How does a binder grip a surface that is partly greasy and partly charged? The target is 1-(5-phosphoribosyl)-5-[(5-phosphoribosylamino)methylideneamino] imidazole-4-carboxamide isomerase from Halomarina. Its site mixes alanine, valine and leucine with aspartates and an arginine, so our 82-residue minibinder must cover nonpolar surface while compensating any charges it takes away from water. Every structure here, and every gain or loss, is computed rather than measured.

Target sequence: MFPTFEVVPAVDVQDGQVVQLVGGERGTGKRYGDPVEAAQRWVEAGARTLHLVDLDGAFEGERANADAIAAVVDAVDVPVQMGGGIRTAADARVLLDAGVDRVILGTAAVETPDIVADLSADYPEGVLVSLDAKGGEVVVSGWTEGTGLDPAEAAERYADLGAVGILFTDVDVEGQLEGVRTDPVRRLVEATSIPVVASGGVATLDDVRALRETGAAAVVVGTALYEGRFTLADAMDA

Starting binder: MSIEERLRDEEFREEVREDIKEFLEEFVENGGEENQYFEFIVGFGLEMKEKYGLSITEARILHKDFRPDLRKYFEEYFEENR

The predicted pose of the binder on its target:
């Protein structure tokens, strides 16, 4: 996964449409049209991986945008990683069997860590664990519940369970376009041997460079790309 | 024989295309509808895994290779029956 550094465009889906939320808050943000068209435009622009989120699933805890997800997977030749509404091993298996390359487990991995091991046994490259951090601790349930877990310690444990990567979201900077914090990402990279994918706060090409320099294997970028603050091509070259 | 080598065999590929058509007919007979494409493709993949004795990895490779046929046949069926 990520043999060379990648910038991964986010395709967040709500009510069958691409959206970019403000600070992760439901009911905020702008709509950017059809998910398939967005996915195809990012691939044409040079994306080597797409990051999909089912926002309705993330907020409501059930998979809600199955047809849009299937259409994106059908329409692109690059790997697709996907999160939102994945609460059980059965949910994850259905998505992996539908052609999603990697599922992203957040709350489910925290509440039931064995799900990571169970899925990784059958899908050895299919599980990414999302560690969303606010105030230095892992948070769950749409960022509403603190866990007391240190992200670096959690990452090591999920690597032992068979996760092939960690998606790290810095909740304090997510969707704010106000820059990134590199020390939390660097600490994760140093704590685990599996790839770390950074997310949150990217506003400029300097932010991309800074995250690349932490040793992160990839950076997920949403709002800055949709607002045209830089091109995907320039970010991939950063 | 690897799944990739089997997928280069046109006779095997034609057998799988016929499997798509048969599965689609069964899917509709069991109440499958046009808005259930996701359920159709997942169900087909599981059927092929069982029929051909595939590992999970092999089934996912086969499934990905036939996604264009799956969509084509699904859309054609429901267009003809509108």
């Amino acid at each position: 996964m990520f043999p060379t550094f990648e910038v991964v465009p986010a395709v967040d889906v709500q009510d069958g449409q691409v959206v970019q939320l403000v600070g992760g808050e439901r009911g905020t943000g702008k709509r950017y049209g059809d998910p398939v068209e967005a996915a195809q435009r990012w691939v044409e622009a040079g994306a080597r991986t797409l990051h999909l989120v089912d926002l309705d699933g993330a907020f409501e805890g059930e998979r809600a945008n199955a047809d849009a997800i299937a259409a994106v997977v059908d329409a692109v030749d690059v790997p697709v990683q996907m999160g939102g509404g994945i609460r059980t091993a059965a949910d994850a298996r259905v998505l992996l069997d539908a052609g999603v390359d990697r599922v992203i487990l957040g709350t489910a991995a925290v509440e039931t860590p064995d799900i990571v091991a169970d899925l990784s046994a059958d899908y050895p490259e299919g599980v990414l664990v999302s560690l969303d951090a606010k105030g230095g601790e892992v948070v769950v349930s749409g960022w509403t519940e603190g866990t007391g877990l240190d992200p670096a310690e959690a990452a090591e444990r999920y690597a032992d369970l068979g996760a092939v990567g960690i998606l790290f979201t810095d909740v304090d900077v997510e969707g704010q376009l106000e820059g990134v914090r590199t020390d939390p990402v660097r600490r994760l990279v140093e704590a685990t041997s599996i790839p770390v994918v950074a997310s949150g706060g990217v506003a400029t090409l300097d932010d991309v460079r800074a995250l690349r320099e932490t040793g992160a294997a990839a950076v997920v970028v949403g709002t800055a790309l949709y607002e045209g603050r830089f091109t995907l091509a320039d970010a991939m070259d950063a | 024989m690897s799944i990739e080598e089997r997928l280069r065999d046109e006779e095997f590929r034609e057998e799988v295309r016929e499997d798509i058509k048969e599965f689609l007919e069964e899917f509709v007979e069991n109440g499958g509808e046009e808005n259930q494409y996701f359920e159709f493709i997942v169900g087909f993949g599981l059927e092929m895994k069982e029929k051909y004795g595939l590992s999970i990895t092999e089934a996912r490779i086969l499934h990905k290779d036939f996604r264009p046929d799956l969509r084509k046949y699904f859309e054609e069926y429901f267009e003809e029956n509108r």

The binder meets the site with its third and fourth helices. Each mutant is compared with the baseline, the best design so far.

## Mutant 1: Y37F

Binder Tyr37, in helix 3, rests against target Ala70 and Asp74 and hydrogen-bonds to the aspartate. Is Y37F likely to improve, impair or maintain binding?

Prediction: It likely impairs binding severely. No reliable bound arrangement emerges. Phenylalanine keeps the ring but lacks the hydroxyl, suggesting that the hydrogen bond matters.

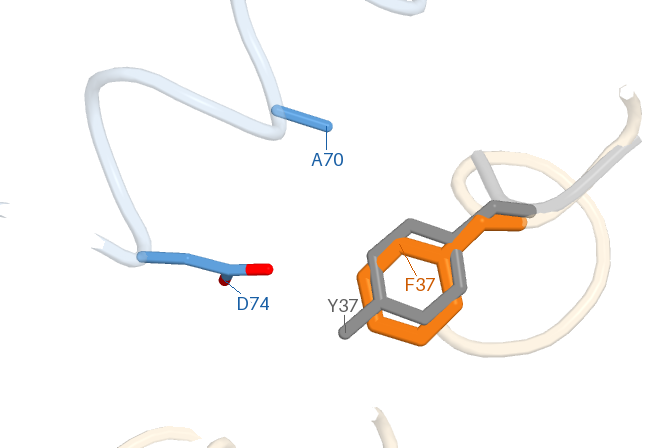
Y37F laid onto the baseline pose by target Ala70 and Asp74, with the old side chain gray, the new one orange and target residues blue. In every panel, a dashed line is a polar contact in that particular model; the text goes by what most predictions agree on, which may be fewer bonds.

## Mutant 2: F38L

Binder Phe38, in helix 3, touches target Arg63, Ala66, Val94, Leu95 and Ala98. Does F38L strengthen binding?

Prediction: Yes, modelled binding strengthens. Leu38 keeps only Val94, but binder Ile41 now reaches target Ala98, and binder Val42 reaches Asp97. A smaller side chain may let the helix settle closer. F38L joins the baseline.

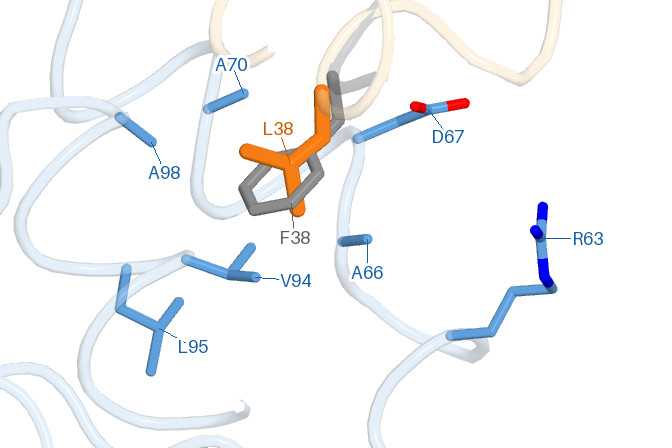
F38L among target Arg63, Ala66, Val94, Leu95 and Ala98.

## Mutant 3: V42I

Binder Val42, in helix 3, lies against target Val94, Asp97 and Ala98. Would V42I make the binder bind any differently?

Prediction: Yes, more weakly, so valine stays. Ile42 keeps the same partners, and binder Arg60 and Lys64 gain polar contacts with target Asp101, but binder Leu38 loses Val94. The extra carbon may disturb a close fit.

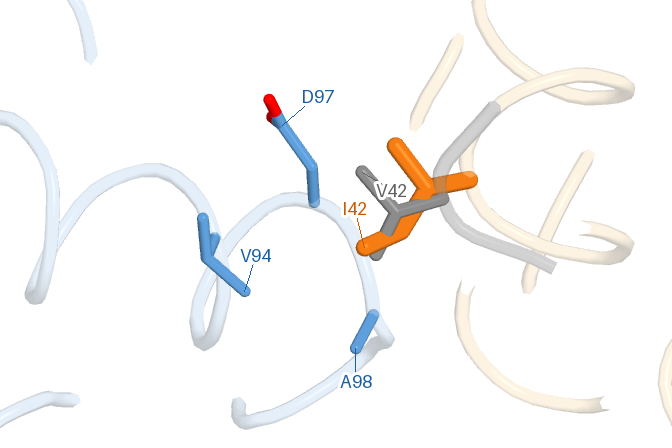
V42I beside target Val94, Asp97 and Ala98.

## Mutant 4: Y37E

Return to binder Tyr37, which covers target Ala70 and hydrogen-bonds to Asp74. Should Y37E improve, impair or maintain binding?

Prediction: It likely impairs binding greatly, leaving the binder's placement uncertain. Glutamate removes the ring and probably repels Asp74. Like phenylalanine, it cannot ordinarily donate the hydrogen bond.

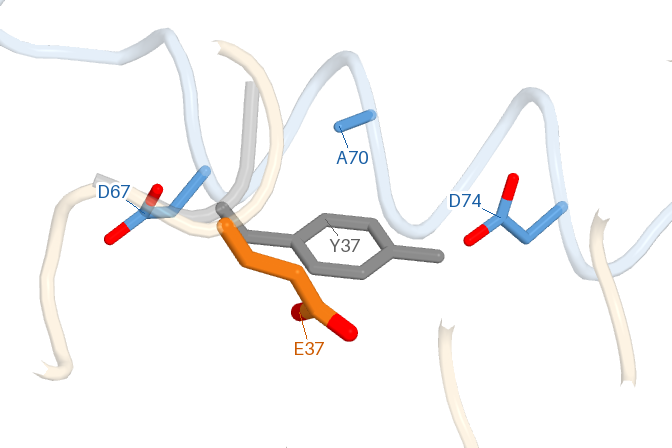
Y37E laid onto the baseline pose near target Asp67, Ala70 and Asp74.

## Mutant 5: R71Q

Binder Arg71, in helix 4, touches target Ala71 and forms a salt bridge with Asp74. Does R71Q tighten binding?

Prediction: No, computed binding becomes much weaker, with no dependable model of the complex. Glutamine is polar but shorter and neutral, so losing the ion pair is the likely cause.

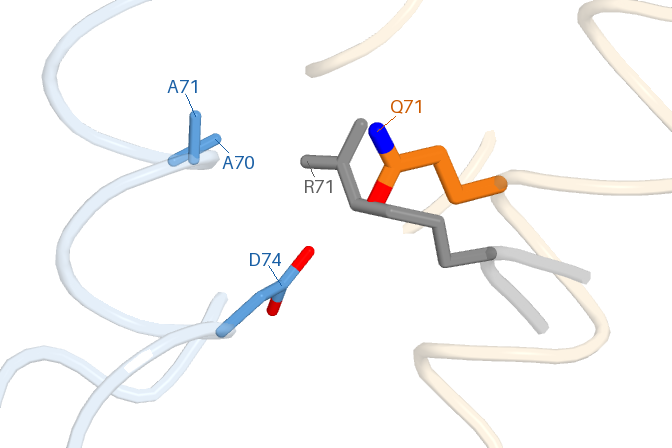
R71Q near target Ala70, Ala71 and Asp74.

## Mutant 6: E39A

Binder Glu39, in helix 3, only grazes target Arg63. Would E39A change binding?

Prediction: Yes, the mutant is expected to bind far more weakly, and it cannot be placed reliably. So faint a contact hardly explains this, though opposite charges can attract without touching.

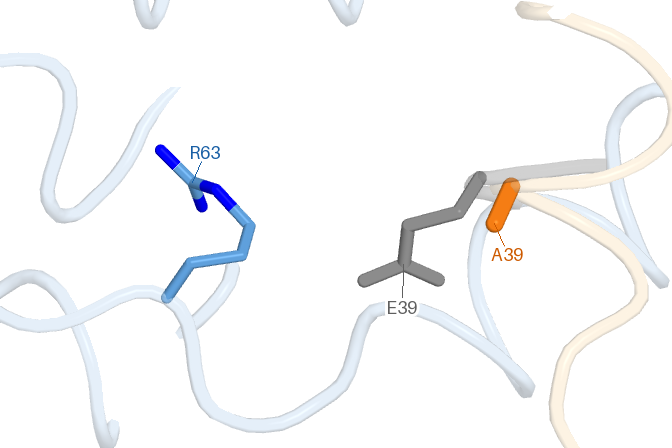
E39A near target Arg63.

## Mutant 7: R67V

Binder Arg67, in helix 4, lies against target Asp74 and forms a salt bridge with it. Is R67V likely to improve binding, impair it or leave it alone?

Prediction: It likely impairs binding sharply. No convincing complex appears. Valine has neither the reach nor the charge to pair with the aspartate, which plausibly accounts for the loss.

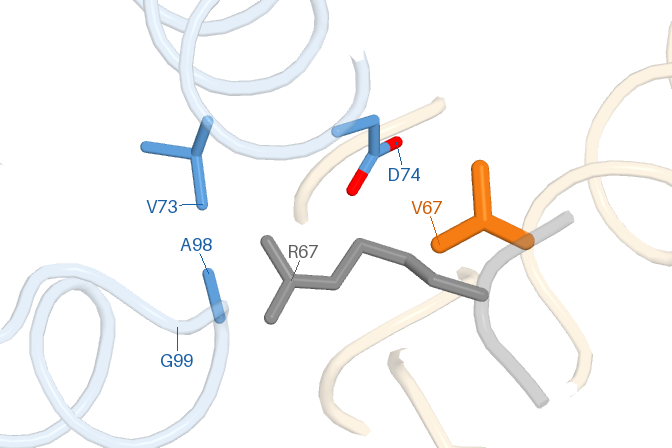
R67V near target Val73, Asp74, Ala98 and Gly99.

## Mutant 8: R71F

Consider binder Arg71 again, touching target Ala71 and paired with Asp74. Does R71F strengthen binding?

Prediction: No, modelled binding falls steeply, and the docking is unresolved. A ring could cover alanine but cannot balance a carboxylate. Together with glutamine, this points to a need for positive charge.

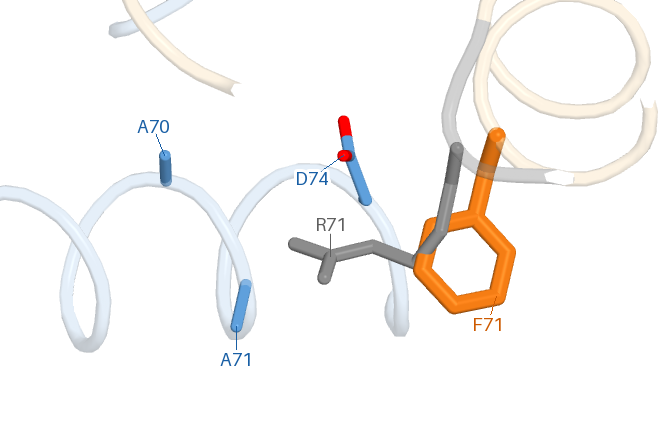
R71F near target Ala70, Ala71 and Asp74.

## Mutant 9: E39R

Binder Glu39 sits just within reach of target Arg63. Would E39R leave the binder binding any differently?

Prediction: Yes, far more weakly, with no trustworthy bound structure. Two arginines may repel, but neutral alanine also fares badly, so losing the negative charge is the simpler inference.

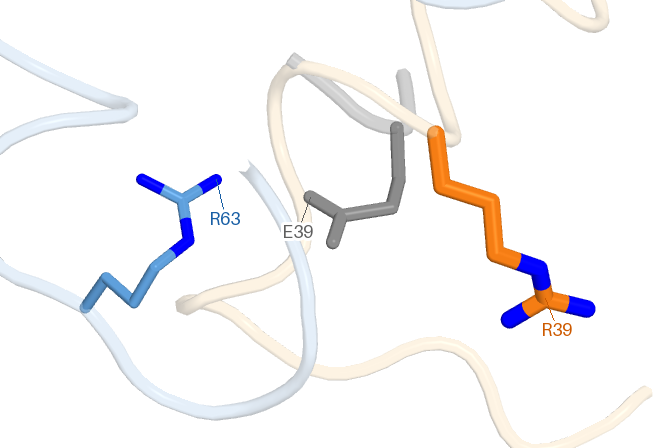
E39R near target Arg63.

## Mutant 10: R67N

Binder Arg67 supplies a positive partner for target Asp74. Should R67N improve, impair or maintain binding?

Prediction: It likely impairs binding badly, and the binder finds no well-defined position. Asparagine can hydrogen-bond, yet like valine it is short and uncharged. Polarity alone seems insufficient.

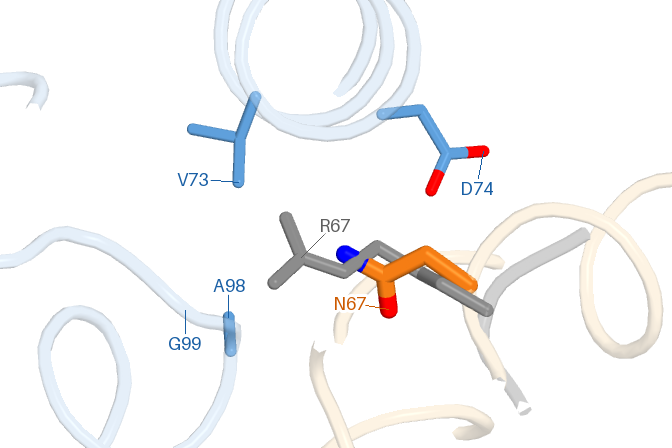
R67N near target Val73, Asp74, Ala98 and Gly99.

## Mutant 11: V42Y

Binder Val42 nestles against target Val94, Asp97 and Ala98. Does V42Y strengthen binding?

Prediction: No, expected binding is much weaker, and no credible complex results. Isoleucine costs something and the bulkier tyrosine costs more, suggesting there is little spare room.

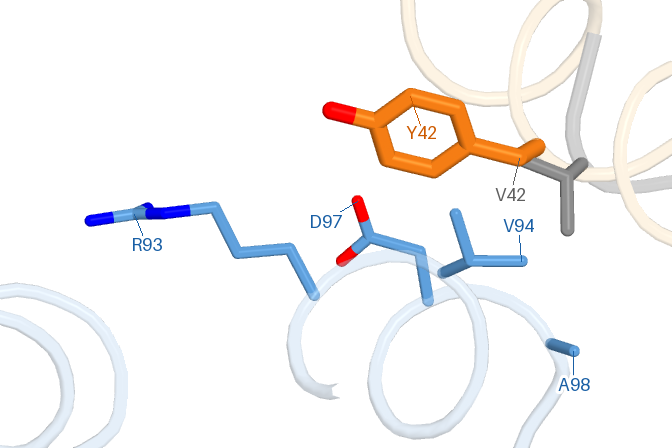
V42Y beside target Arg93, Val94, Asp97 and Ala98.

## Mutant 12: L46K

Binder Leu46, in helix 3, just brushes target Asp97. Would L46K alter binding?

Prediction: Yes, the mutant is predicted to bind more strongly. Lys46 makes no persistent contact with the target, so contacts do not explain the gain. A polar, positive group may simply suit this acidic neighborhood better. L46K is carried forward.

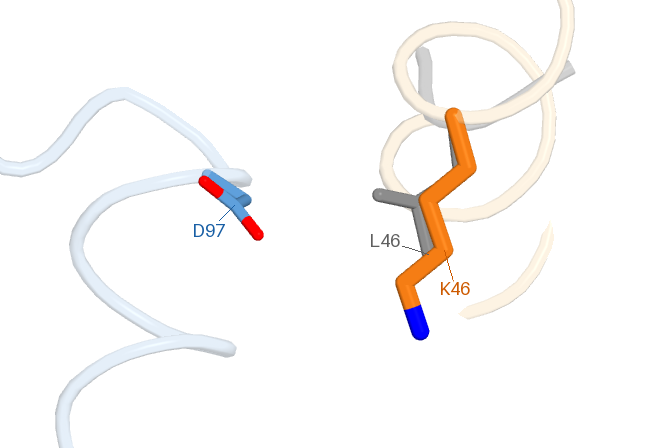
L46K near target Asp97.

## Mutant 13: H63Q

Binder His63, in helix 4, leans on target Ala98. Is H63Q likely to improve, impair or maintain binding?

Prediction: It likely improves binding. Gln63 trades that contact for a hydrogen bond to the backbone of target Asp97. Its flexible amide probably reaches a carbonyl that the rigid ring serves poorly. H63Q enters the baseline.

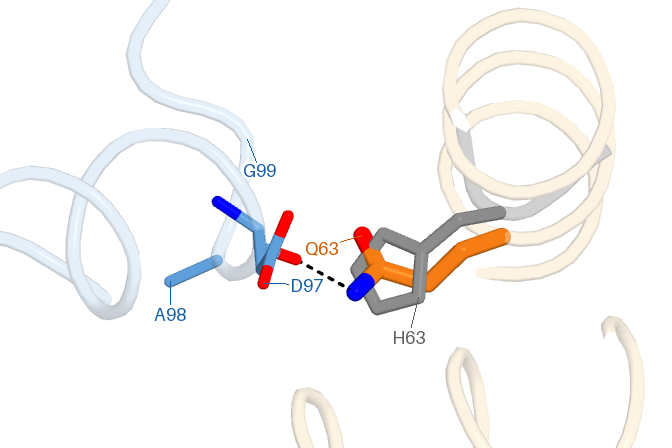
H63Q beside target Asp97, Ala98 and Gly99.

## Mutant 14: I41M

Binder Ile41, in helix 3, sits against target Ala98. Does I41M strengthen binding?

Prediction: No, computed binding is far weaker, so isoleucine stays. Met41 still touches Ala98, and binder Arg67 even gains a hydrogen bond to the backbone of target Val73. The contacts do not account for the loss; perhaps branched isoleucine braces the interface better than flexible methionine.

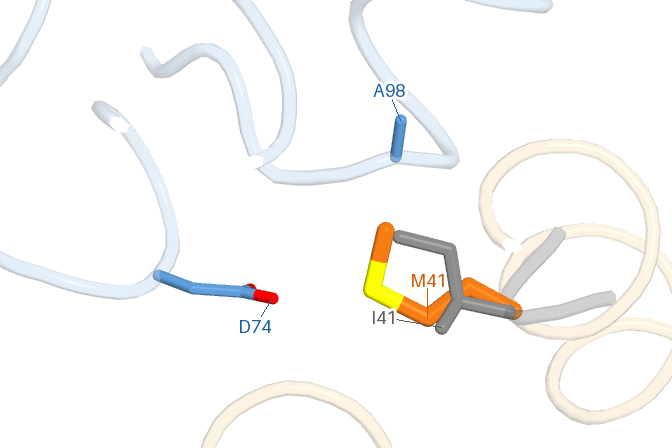
I41M near target Asp74 and Ala98.

## Mutant 15: K46H

Binder Lys46, in helix 3, has at most a fleeting contact with target Asp97. Would K46H make a difference to binding?

Prediction: Yes, modelled binding is stronger. His46 hydrogen-bonds to Asp97, perhaps because its shorter, stiffer side chain holds a donor in place better than lysine does. K46H is kept.

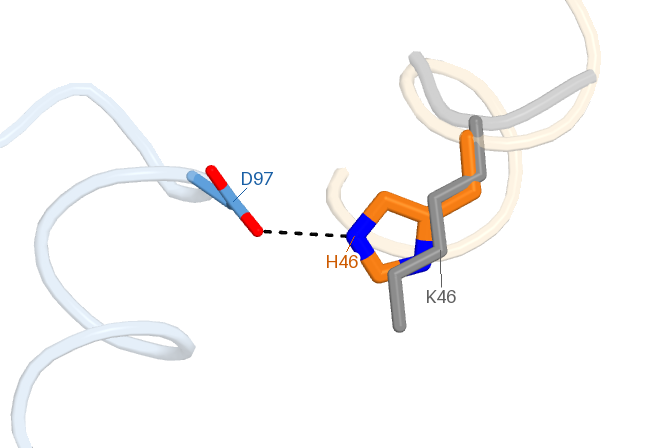
K46H beside target Asp97.

## What does this target want?

The best design is mutant 15, carrying F38L, H63Q and, by way of lysine, L46H. It is predicted to bind far better than the start, with a confidently modelled interface.

Final binder: MSIEERLRDEEFREEVREDIKEFLEEFVENGGEENQYLEFIVGFGHEMKEKYGLSITEARILQKDFRPDLRKYFEEYFEENR

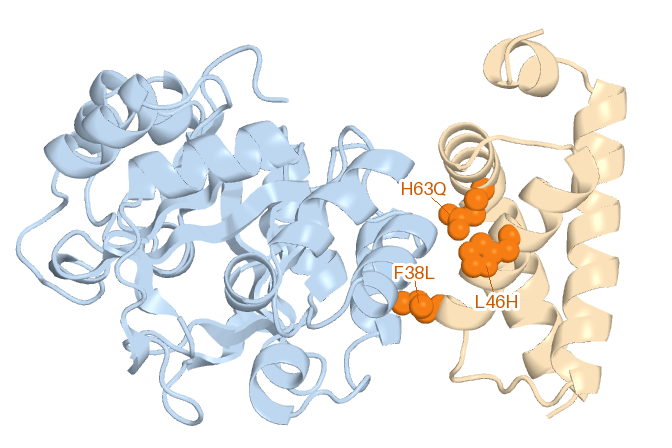
The final complex, with the target pale blue, the binder pale orange and side chains that differ from the start as orange spheres.

The predictions favor surrounding target Asp74 with the hydroxyl of binder Tyr37 and the long, positive side chains of Arg67 and Arg71. Around target Ala98, they favor compact, branched hydrophobic groups: binder Leu38, Ile41 and Val42. For target Asp97, they favor hydrogen-bond donors, with binder His46 meeting the residue and Gln63 its backbone. They also favor keeping binder Glu39, which forms a salt bridge with target Arg63 in the final model.

Other binder contacts go untested: Ile56 lies on target Asp122 and Tyr123, Arg60 hydrogen-bonds to the backbone of Leu96 and Val100, and Lys64 pairs with Asp101.

On the binder, the predictions argue against losing the hydroxyl at 37, the acid at 39 or the positive charges at 67 and 71, and against an aromatic ring at 38, methionine at 41 or extra bulk at 42.